Client: The target is Peptidase M15C domain-containing protein.

Target sequence: MSGLVAEQAAFLIDVSRLIQFATAEGWVITGGELWRSPEQQEIYYKSGRSKTMNSNHLRRCAIDLNFFWNGKLVWDKELIRTVGEYWESLGPKNRWGGNFKDFVDVPHFERRSSF

Starting minibinder sequence: QSLEEAKEEMMAAYREALEKARRREAGEDDDEEEFKALALRYLRKNAAFRKQILAEGGTADEFISFKQNFVRSAF

Predicted structure:
Amino acid sequence: MSGLVAEQAAFLIDVSRLIQFATAEGWVITGGELWRSPEQQEIYYKSGRSKTMNSNHLRRCAIDLNFFWNGKLVWDKELIRTVGEYWESLGPKNRWGGNFKDFVDVPHFERRSSF
Amino acid sequence: QSLEEAKEEMMAAYREALEKARRREAGEDDDEEEFKALALRYLRKNAAFRKQILAEGGTADEFISFKQNFVRSAF
């Protein structure tokens, strides 16, 4: 199995655990972007919606999730923090966007690698 | 704190936050600050319950299984 495929597979297993944990807390979740095309990434970068051209979405190693509580969309960092902390507890490569220091991205969950 | 105490506290806090959320959705309540406080209290009790399961030799899967059944059955 290629190194990139192994990273993508490990990411997806962790996403399955993340979904189970968040729904166990009481969240209703829908998916946002997992893979993002290089063309879309450039649009985000040039408009300031992303700080990098090397997003883990390009490598299928990031996912955005929408969190609903009783039908209402939530993006409050403190309410979602337990989910973010759980994600980061699954492995040393996992990063929750709510902990980003310069560009907070609460719905974002990623696996970082050298690819 | 015993596992049973952590479980009972988590369940009570969940029901309180859920009831507040239902009243807010129905337009009978608009106190966003109280809702956030109740939700945060629940999330802390939930974390304590998970921690107690693990401390007593339980697994993450046991926590998730219990929570899925409880969340599904709560009003």

Consultant: Every structure and effect on binding here is a model's prediction, with no measurement behind it.

Client: The reference is the best design so far, for now the starting one. What if it changes Y to F at position 14 and N to E at position 46?

Consultant: In binder helix 1, Y14 rests against target W69, while N46 in helix 2 grazes target E25. Predicted binding is reduced, and the mutant has no reliable pose. The lost hydroxyl may matter, or the new glutamate may repel target E25; the pair does not separate these effects.

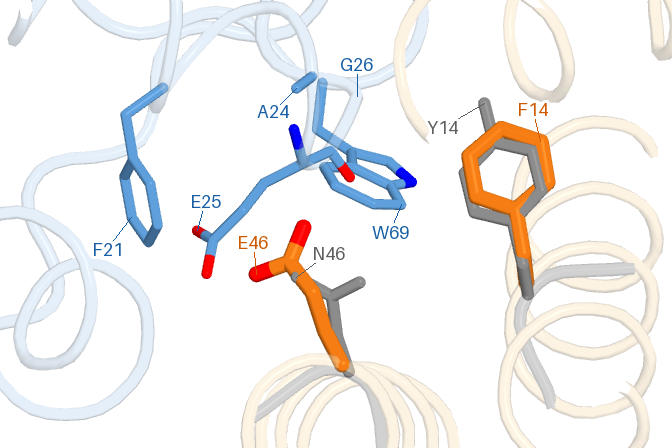
Y to F at position 14 and N to E at position 46, overlaid on the reference pose, with old side chains gray, new ones orange and target F21, A24, E25, G26 and W69 blue. Only one of the repeated predictions is pictured each time, with dashes for its possible hydrogen bonds; the description keeps to bonds found in a majority of the models.

Client: What about R to K at position 24?

Consultant: Binder R24, in helix 1, sits near the likewise positive target K72. Predicted binding is unchanged, so the reference stays. Lysine makes no lasting contact and keeps the charge, which may explain the indifference.

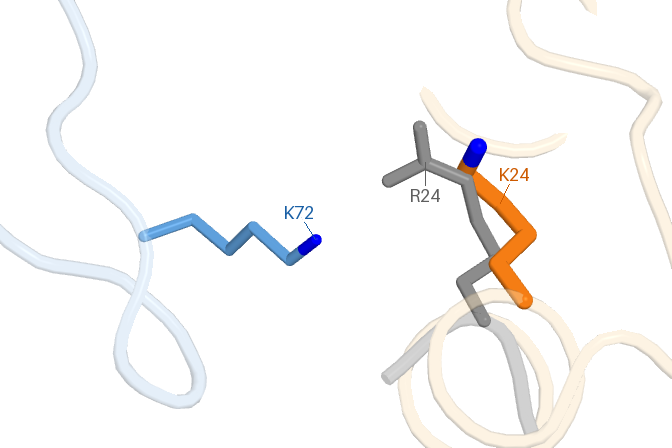
R to K at position 24, beside target K72.

Client: And I to T at position 64, with V to Y at position 71?

Consultant: Both lie in binder helix 3, I64 against target Q20 and V71 against target G26. This mutant underperforms in silico and cannot be placed with confidence. Threonine offers less nonpolar surface, and tyrosine may crowd the target loop; either could be responsible.

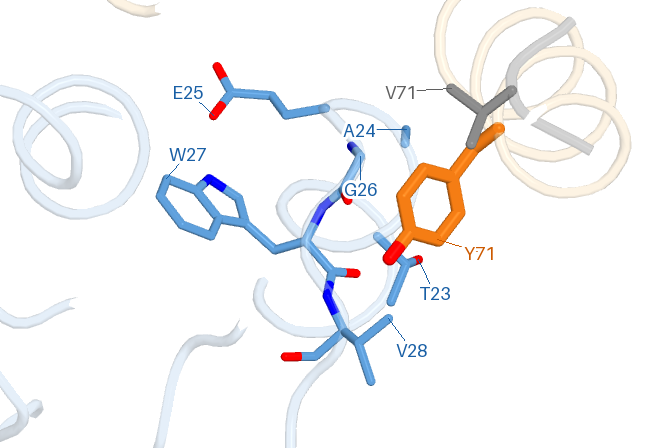
V to Y at position 71, overlaid on the reference pose near target T23 through V28.

Client: How does A to Q at position 21 fare?

Consultant: Binder A21, in helix 1, nestles against target N70 and hydrogen bonds to it through its own backbone. The change is computed to be unfavorable. No dependable pose emerges, but such a close approach probably leaves little room for glutamine.

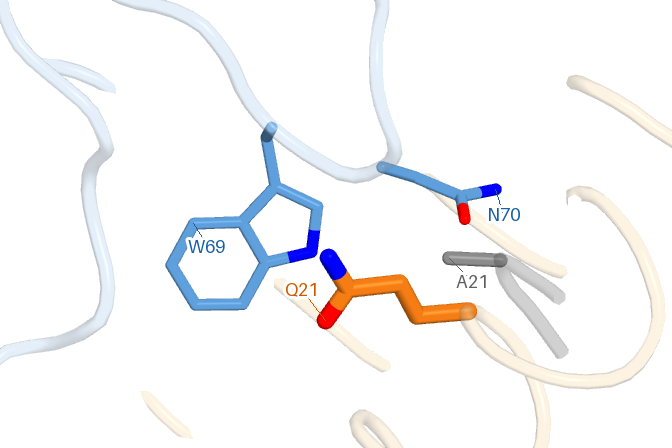
A to Q at position 21, with target W69 and N70.

Client: What does R to V at position 50 do?

Consultant: Binder R50 reaches from helix 2 to target Y86. The mutant is a poorer predicted binder, with an uncertain placement. Arginine can lay its long side chain along an aromatic ring, and valine is probably too short to do so here.

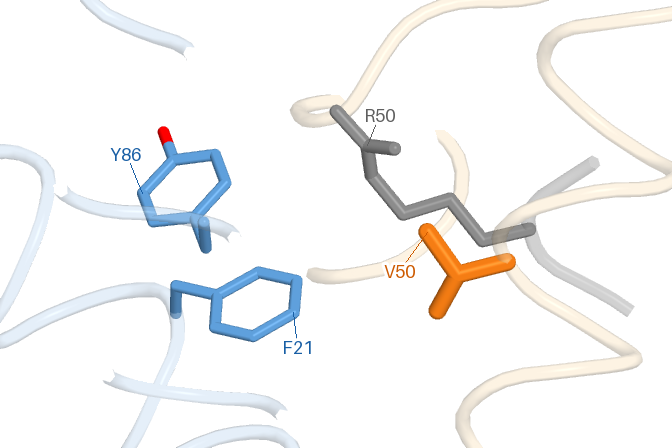
R to V at position 50, with target F21 and Y86.

Client: Suppose the change is I to R at position 64.

Consultant: That removes the isoleucine lying against target Q20. Predicted binding is reduced. The new contacts cannot be trusted, though a flexible, charged side chain plausibly makes a poor substitute for compact nonpolar packing.

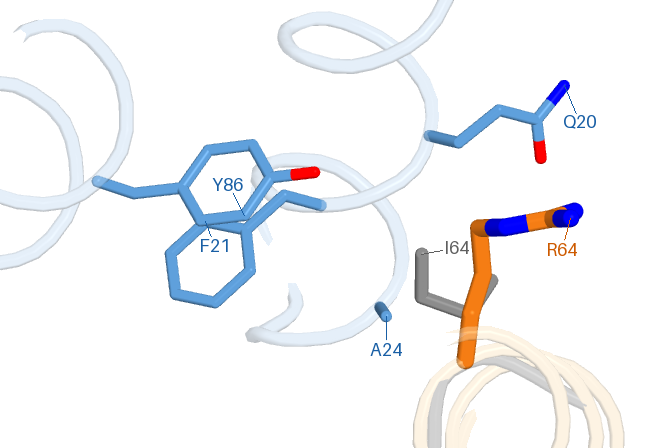
I to R at position 64, overlaid on the reference pose near target Q20, F21, A24 and Y86.

Client: What about R to L at position 22 together with E to R at position 25?

Consultant: From helix 1, binder R22 brushes target N70 and binder E25 hydrogen bonds to it. The pair is computed to be unfavorable and yields no clear pose. Losing glutamate's hydrogen bond acceptor is a reasonable suspect, but neither change is seen alone.

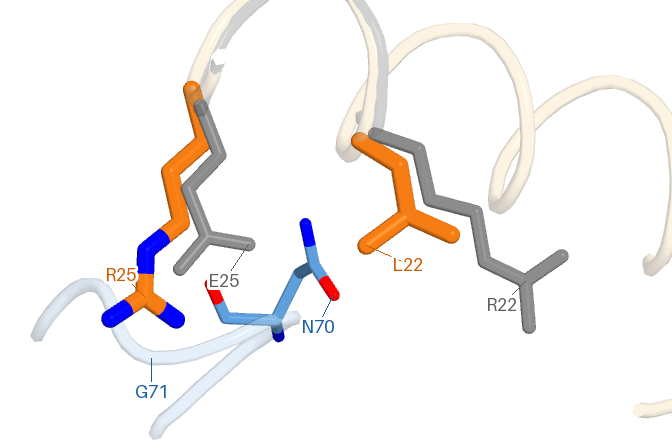
R to L at position 22 and E to R at position 25, overlaid on the reference pose near target N70 and G71.

Client: And F to L at position 63?

Consultant: Binder F63, in helix 3, meets target F21. The mutant underperforms in silico, and its position on the target is unresolved. Leucine is still hydrophobic, which suggests that the ring's size or flat shape matters.

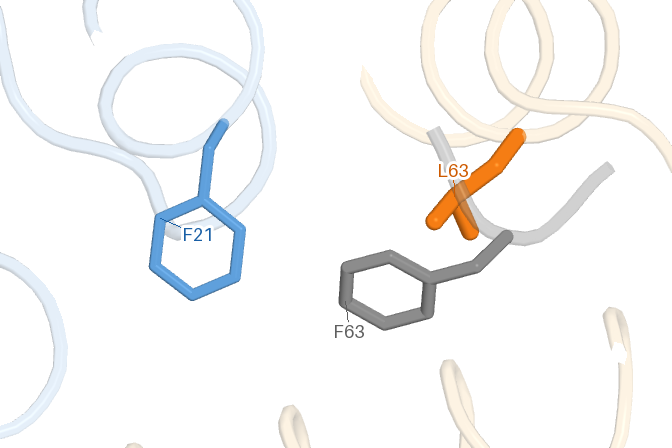
F to L at position 63, beside target F21.

Client: How about I to V at position 64?

Consultant: This again alters the binder's contact with target Q20. Predicted binding is reduced, without a convincing pose. Valine keeps the branching but is a carbon shorter, so the site seems to need isoleucine's reach.

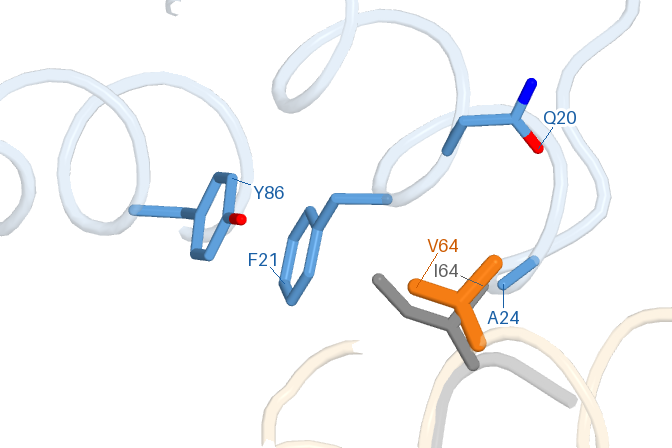
I to V at position 64, with target Q20, F21, A24 and Y86.

Client: What happens with L to V at position 43?

Consultant: Binder L43, in helix 2, leans on target L79. The result is a poorer predicted binder whose contacts are uncertain. Valine may fall short of the target leucine, and it is also less suited to a helix.

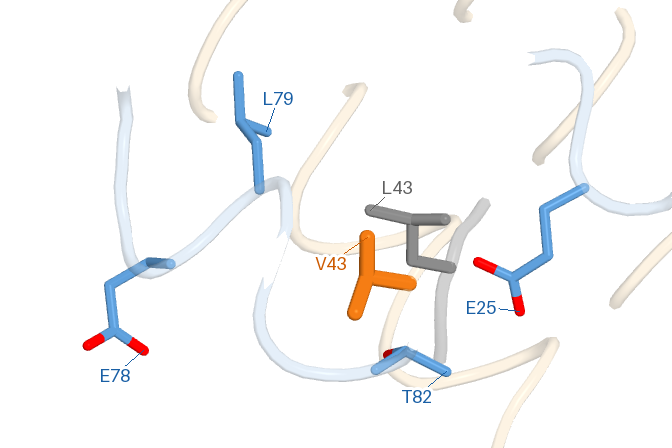
L to V at position 43, with target E25, E78, L79 and T82.

Client: And K to S at position 67?

Consultant: Binder K67, in helix 3, lies against target A24 and hydrogen bonds to its backbone. Predicted binding is greatly improved, and this mutant becomes the reference. Serine keeps both interactions. Binder F63 now also reaches target A24, and binder Q68 gains hydrogen bonds to target T23 and the backbone of target Q20. The smaller side chain probably lets helix 3 settle more snugly against the target helix.

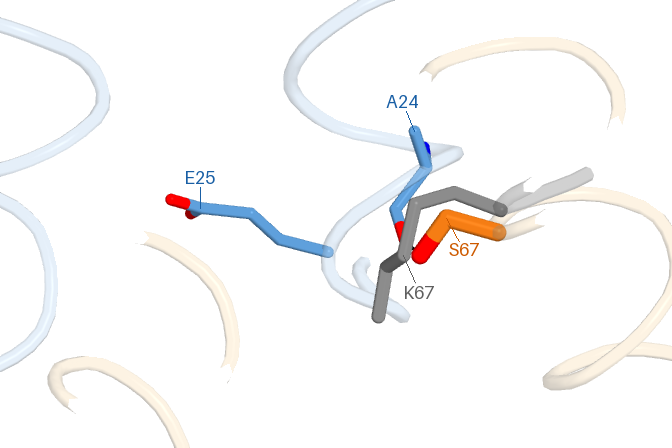
K to S at position 67, with target A24 and E25.

Client: What about A to L at position 17 plus K to N at position 36?

Consultant: Binder A17, in helix 1, skims target W69. Binder K36, in helix 2, contacts target D76 and L79, forming a salt bridge with the aspartate. The combination is computed to be unfavorable. Binder L17 and L43 now meet target W69, but binder Y14 loses it, and N36 only brushes target L79. The missing salt bridge or the rearrangement around the tryptophan could account for the cost.

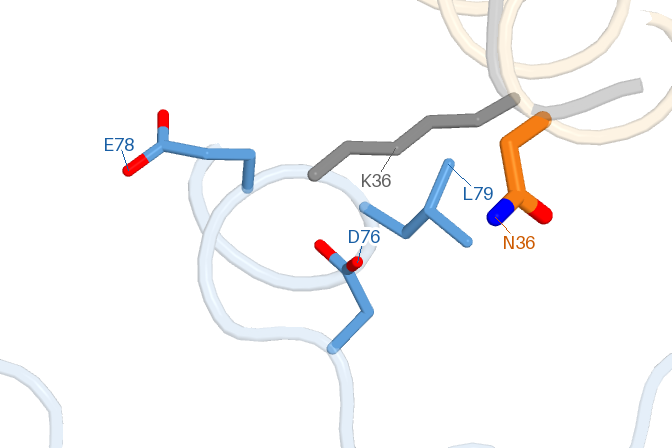
K to N at position 36, with target D76, E78 and L79.

Client: Consider R to F at position 50 with I to H at position 64.

Consultant: In this reference, binder R50 lightly touches target F21 and Y86, and I64 still rests on target Q20. Predicted binding is sharply reduced, with no credible pose. Other replacements at each position are also unfavorable, so both changes may contribute.

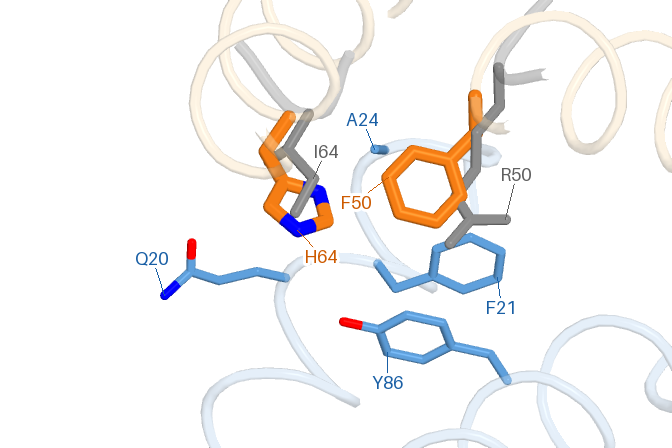
R to F at position 50 and I to H at position 64, with target Q20, F21, A24 and Y86.

Client: How does N to K at position 46 do?

Consultant: Binder N46 makes only glancing contact with target A24 and E25. The mutant is a far poorer predicted binder and has no trustworthy placement. Lysine might be expected to attract that glutamate, so perhaps space matters more than charge here; the contacts do not settle it.

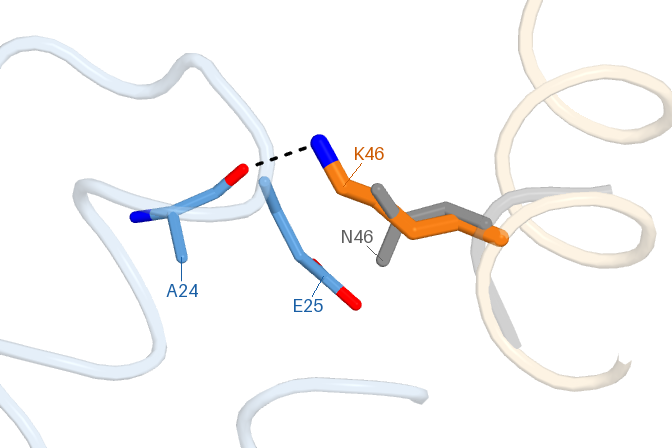
N to K at position 46, with target A24 and E25.

Client: And F to E at position 35, with Q to T at position 68?

Consultant: Binder F35, in helix 2, lies against target W69. Binder Q68, in helix 3, hydrogen bonds to target Q20 and T23 and contacts target A24. The mutant outperforms the reference in silico, so both changes carry forward. Yet E35 has no steady partner, and T68 only grazes the glutamine's former neighbors. The contacts do not explain the gain, and neither change can be credited alone.

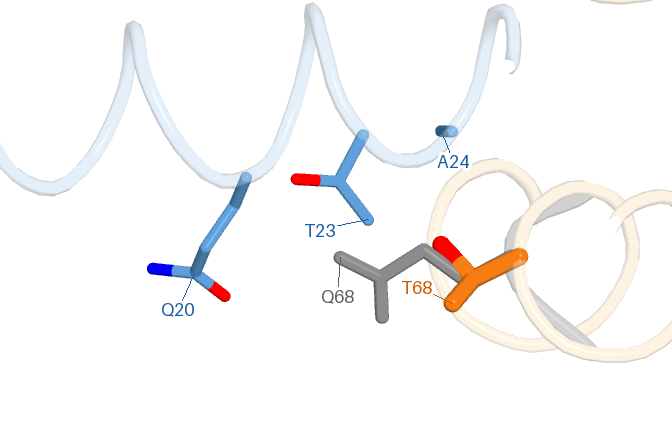
Q to T at position 68, with target Q20, T23 and A24.

Client: What does L to S at position 40 do?

Consultant: Binder L40, in helix 2, sits against target E78 and L79. Predicted binding is reduced. Serine scarcely reaches target L79, and although binder R50 gains contact with target Y86, that apparently fails to replace the lost nonpolar packing.

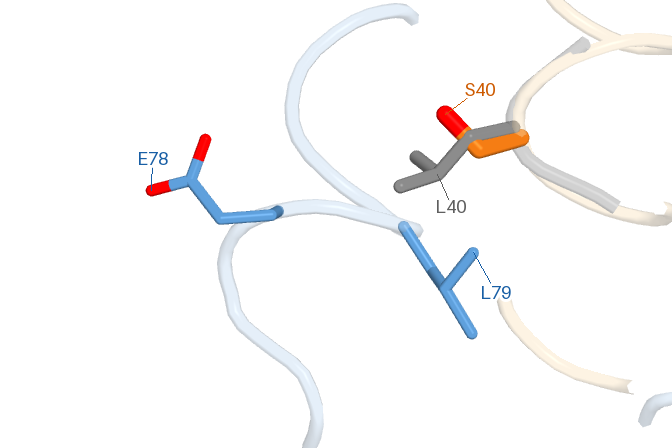
L to S at position 40, with target E78 and L79.

Client: What about A to L at position 39?

Consultant: Binder A39, in helix 2, just reaches target L79. The change is computed to be favorable and joins the reference. Leucine spans target W69 and L79, probably filling a hydrophobic gap. Target W69 also gains packing from binder A17 and L18 and a hydrogen bond from binder E35, while losing binder Y42.

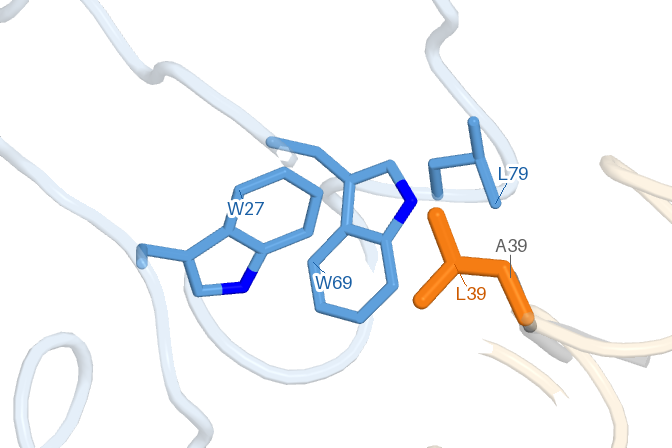
A to L at position 39, with target W27, W69 and L79.

Client: And N to H at position 46?

Consultant: Binder N46 still only skims target A24 and E25. This mutant underperforms in silico. Histidine presses against target E25, but target A24 loses its contact with binder F63 and its backbone hydrogen bond to binder S67. The ring may push helix 3 away, consistent with the lysine and glutamate mutants, which also add bulk here.

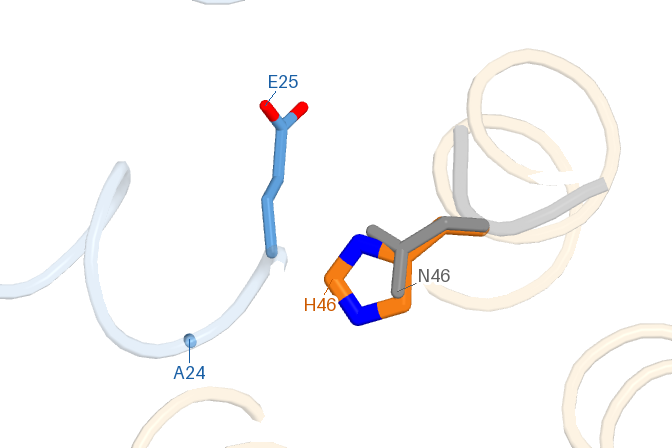
N to H at position 46, with target A24 and E25.

Client: How about S to A at position 67?

Consultant: Binder S67 touches target A24 and hydrogen bonds to its backbone. Predicted binding is essentially unchanged, and the reference keeps serine. Alanine retains the packing, while binder N46 picks up a hydrogen bond to that backbone and contact with target E25. Small size seems more important than the hydroxyl, though N46 may be compensating.

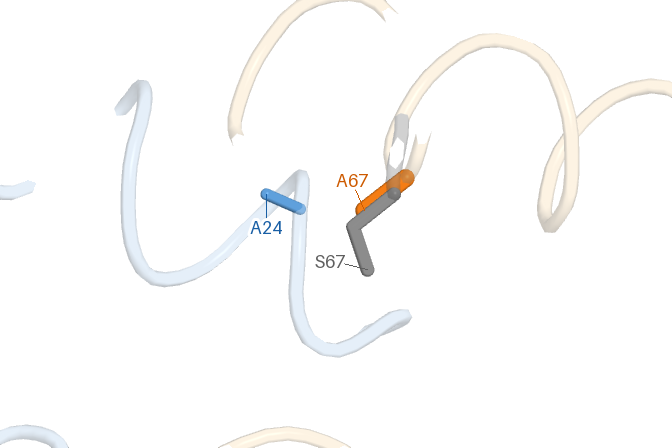
S to A at position 67, beside target A24.

Client: Which design ranks highest overall?

Consultant: The one carrying K to S at position 67, F to E at position 35, Q to T at position 68 and A to L at position 39. It is a far better predicted binder than the start, with a confidently modelled interface.

Its sequence: QSLEEAKEEMMAAYREALEKARRREAGEDDDEEEEKALLLRYLRKNAAFRKQILAEGGTADEFISFSTNFVRSAF

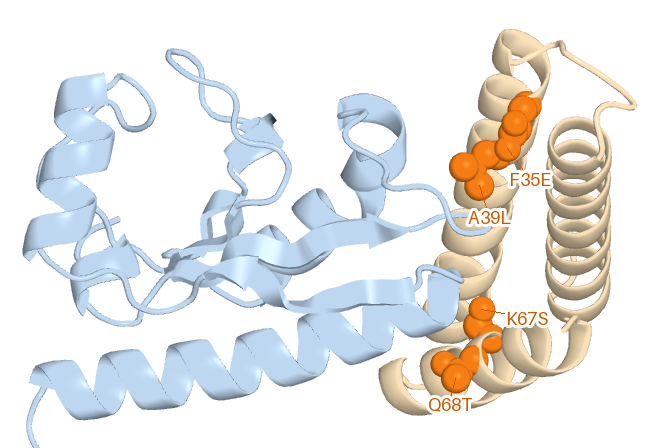
The whole final complex, with the target pale blue, the binder pale orange and side chains that differ from the start as orange spheres.

Client: So what does this target want from a binder?

Consultant: The predictions favor hydrophobic cover for target W69 and L79. Binder Y14, A17, L18 and A21 gather around the tryptophan, L40 and L43 meet the leucine, and L39 bridges the two. Polar contacts border that patch: binder K36 pairs with target D76 and E78, binder E25 hydrogen bonds to target N70, and binder E35 to target W69.

Along the target helix bearing Q20, F21 and A24, they favor an aromatic ring at binder position 63, isoleucine at 64 and a small residue, serine or alanine, at 67. Binder R50 reaches target F21 and Y86, Y42 holds the backbone of target E25, and V71 covers target G26. Glutamate at 35 and threonine at 68 are supported only as a pair.

They disfavor extra bulk at binder positions 21, 46 and 67, and smaller side chains at 40, 43, 50, 63 and 64. The modelled pattern is to stay small where the chains approach closely and to supply nonpolar reach where a gap remains.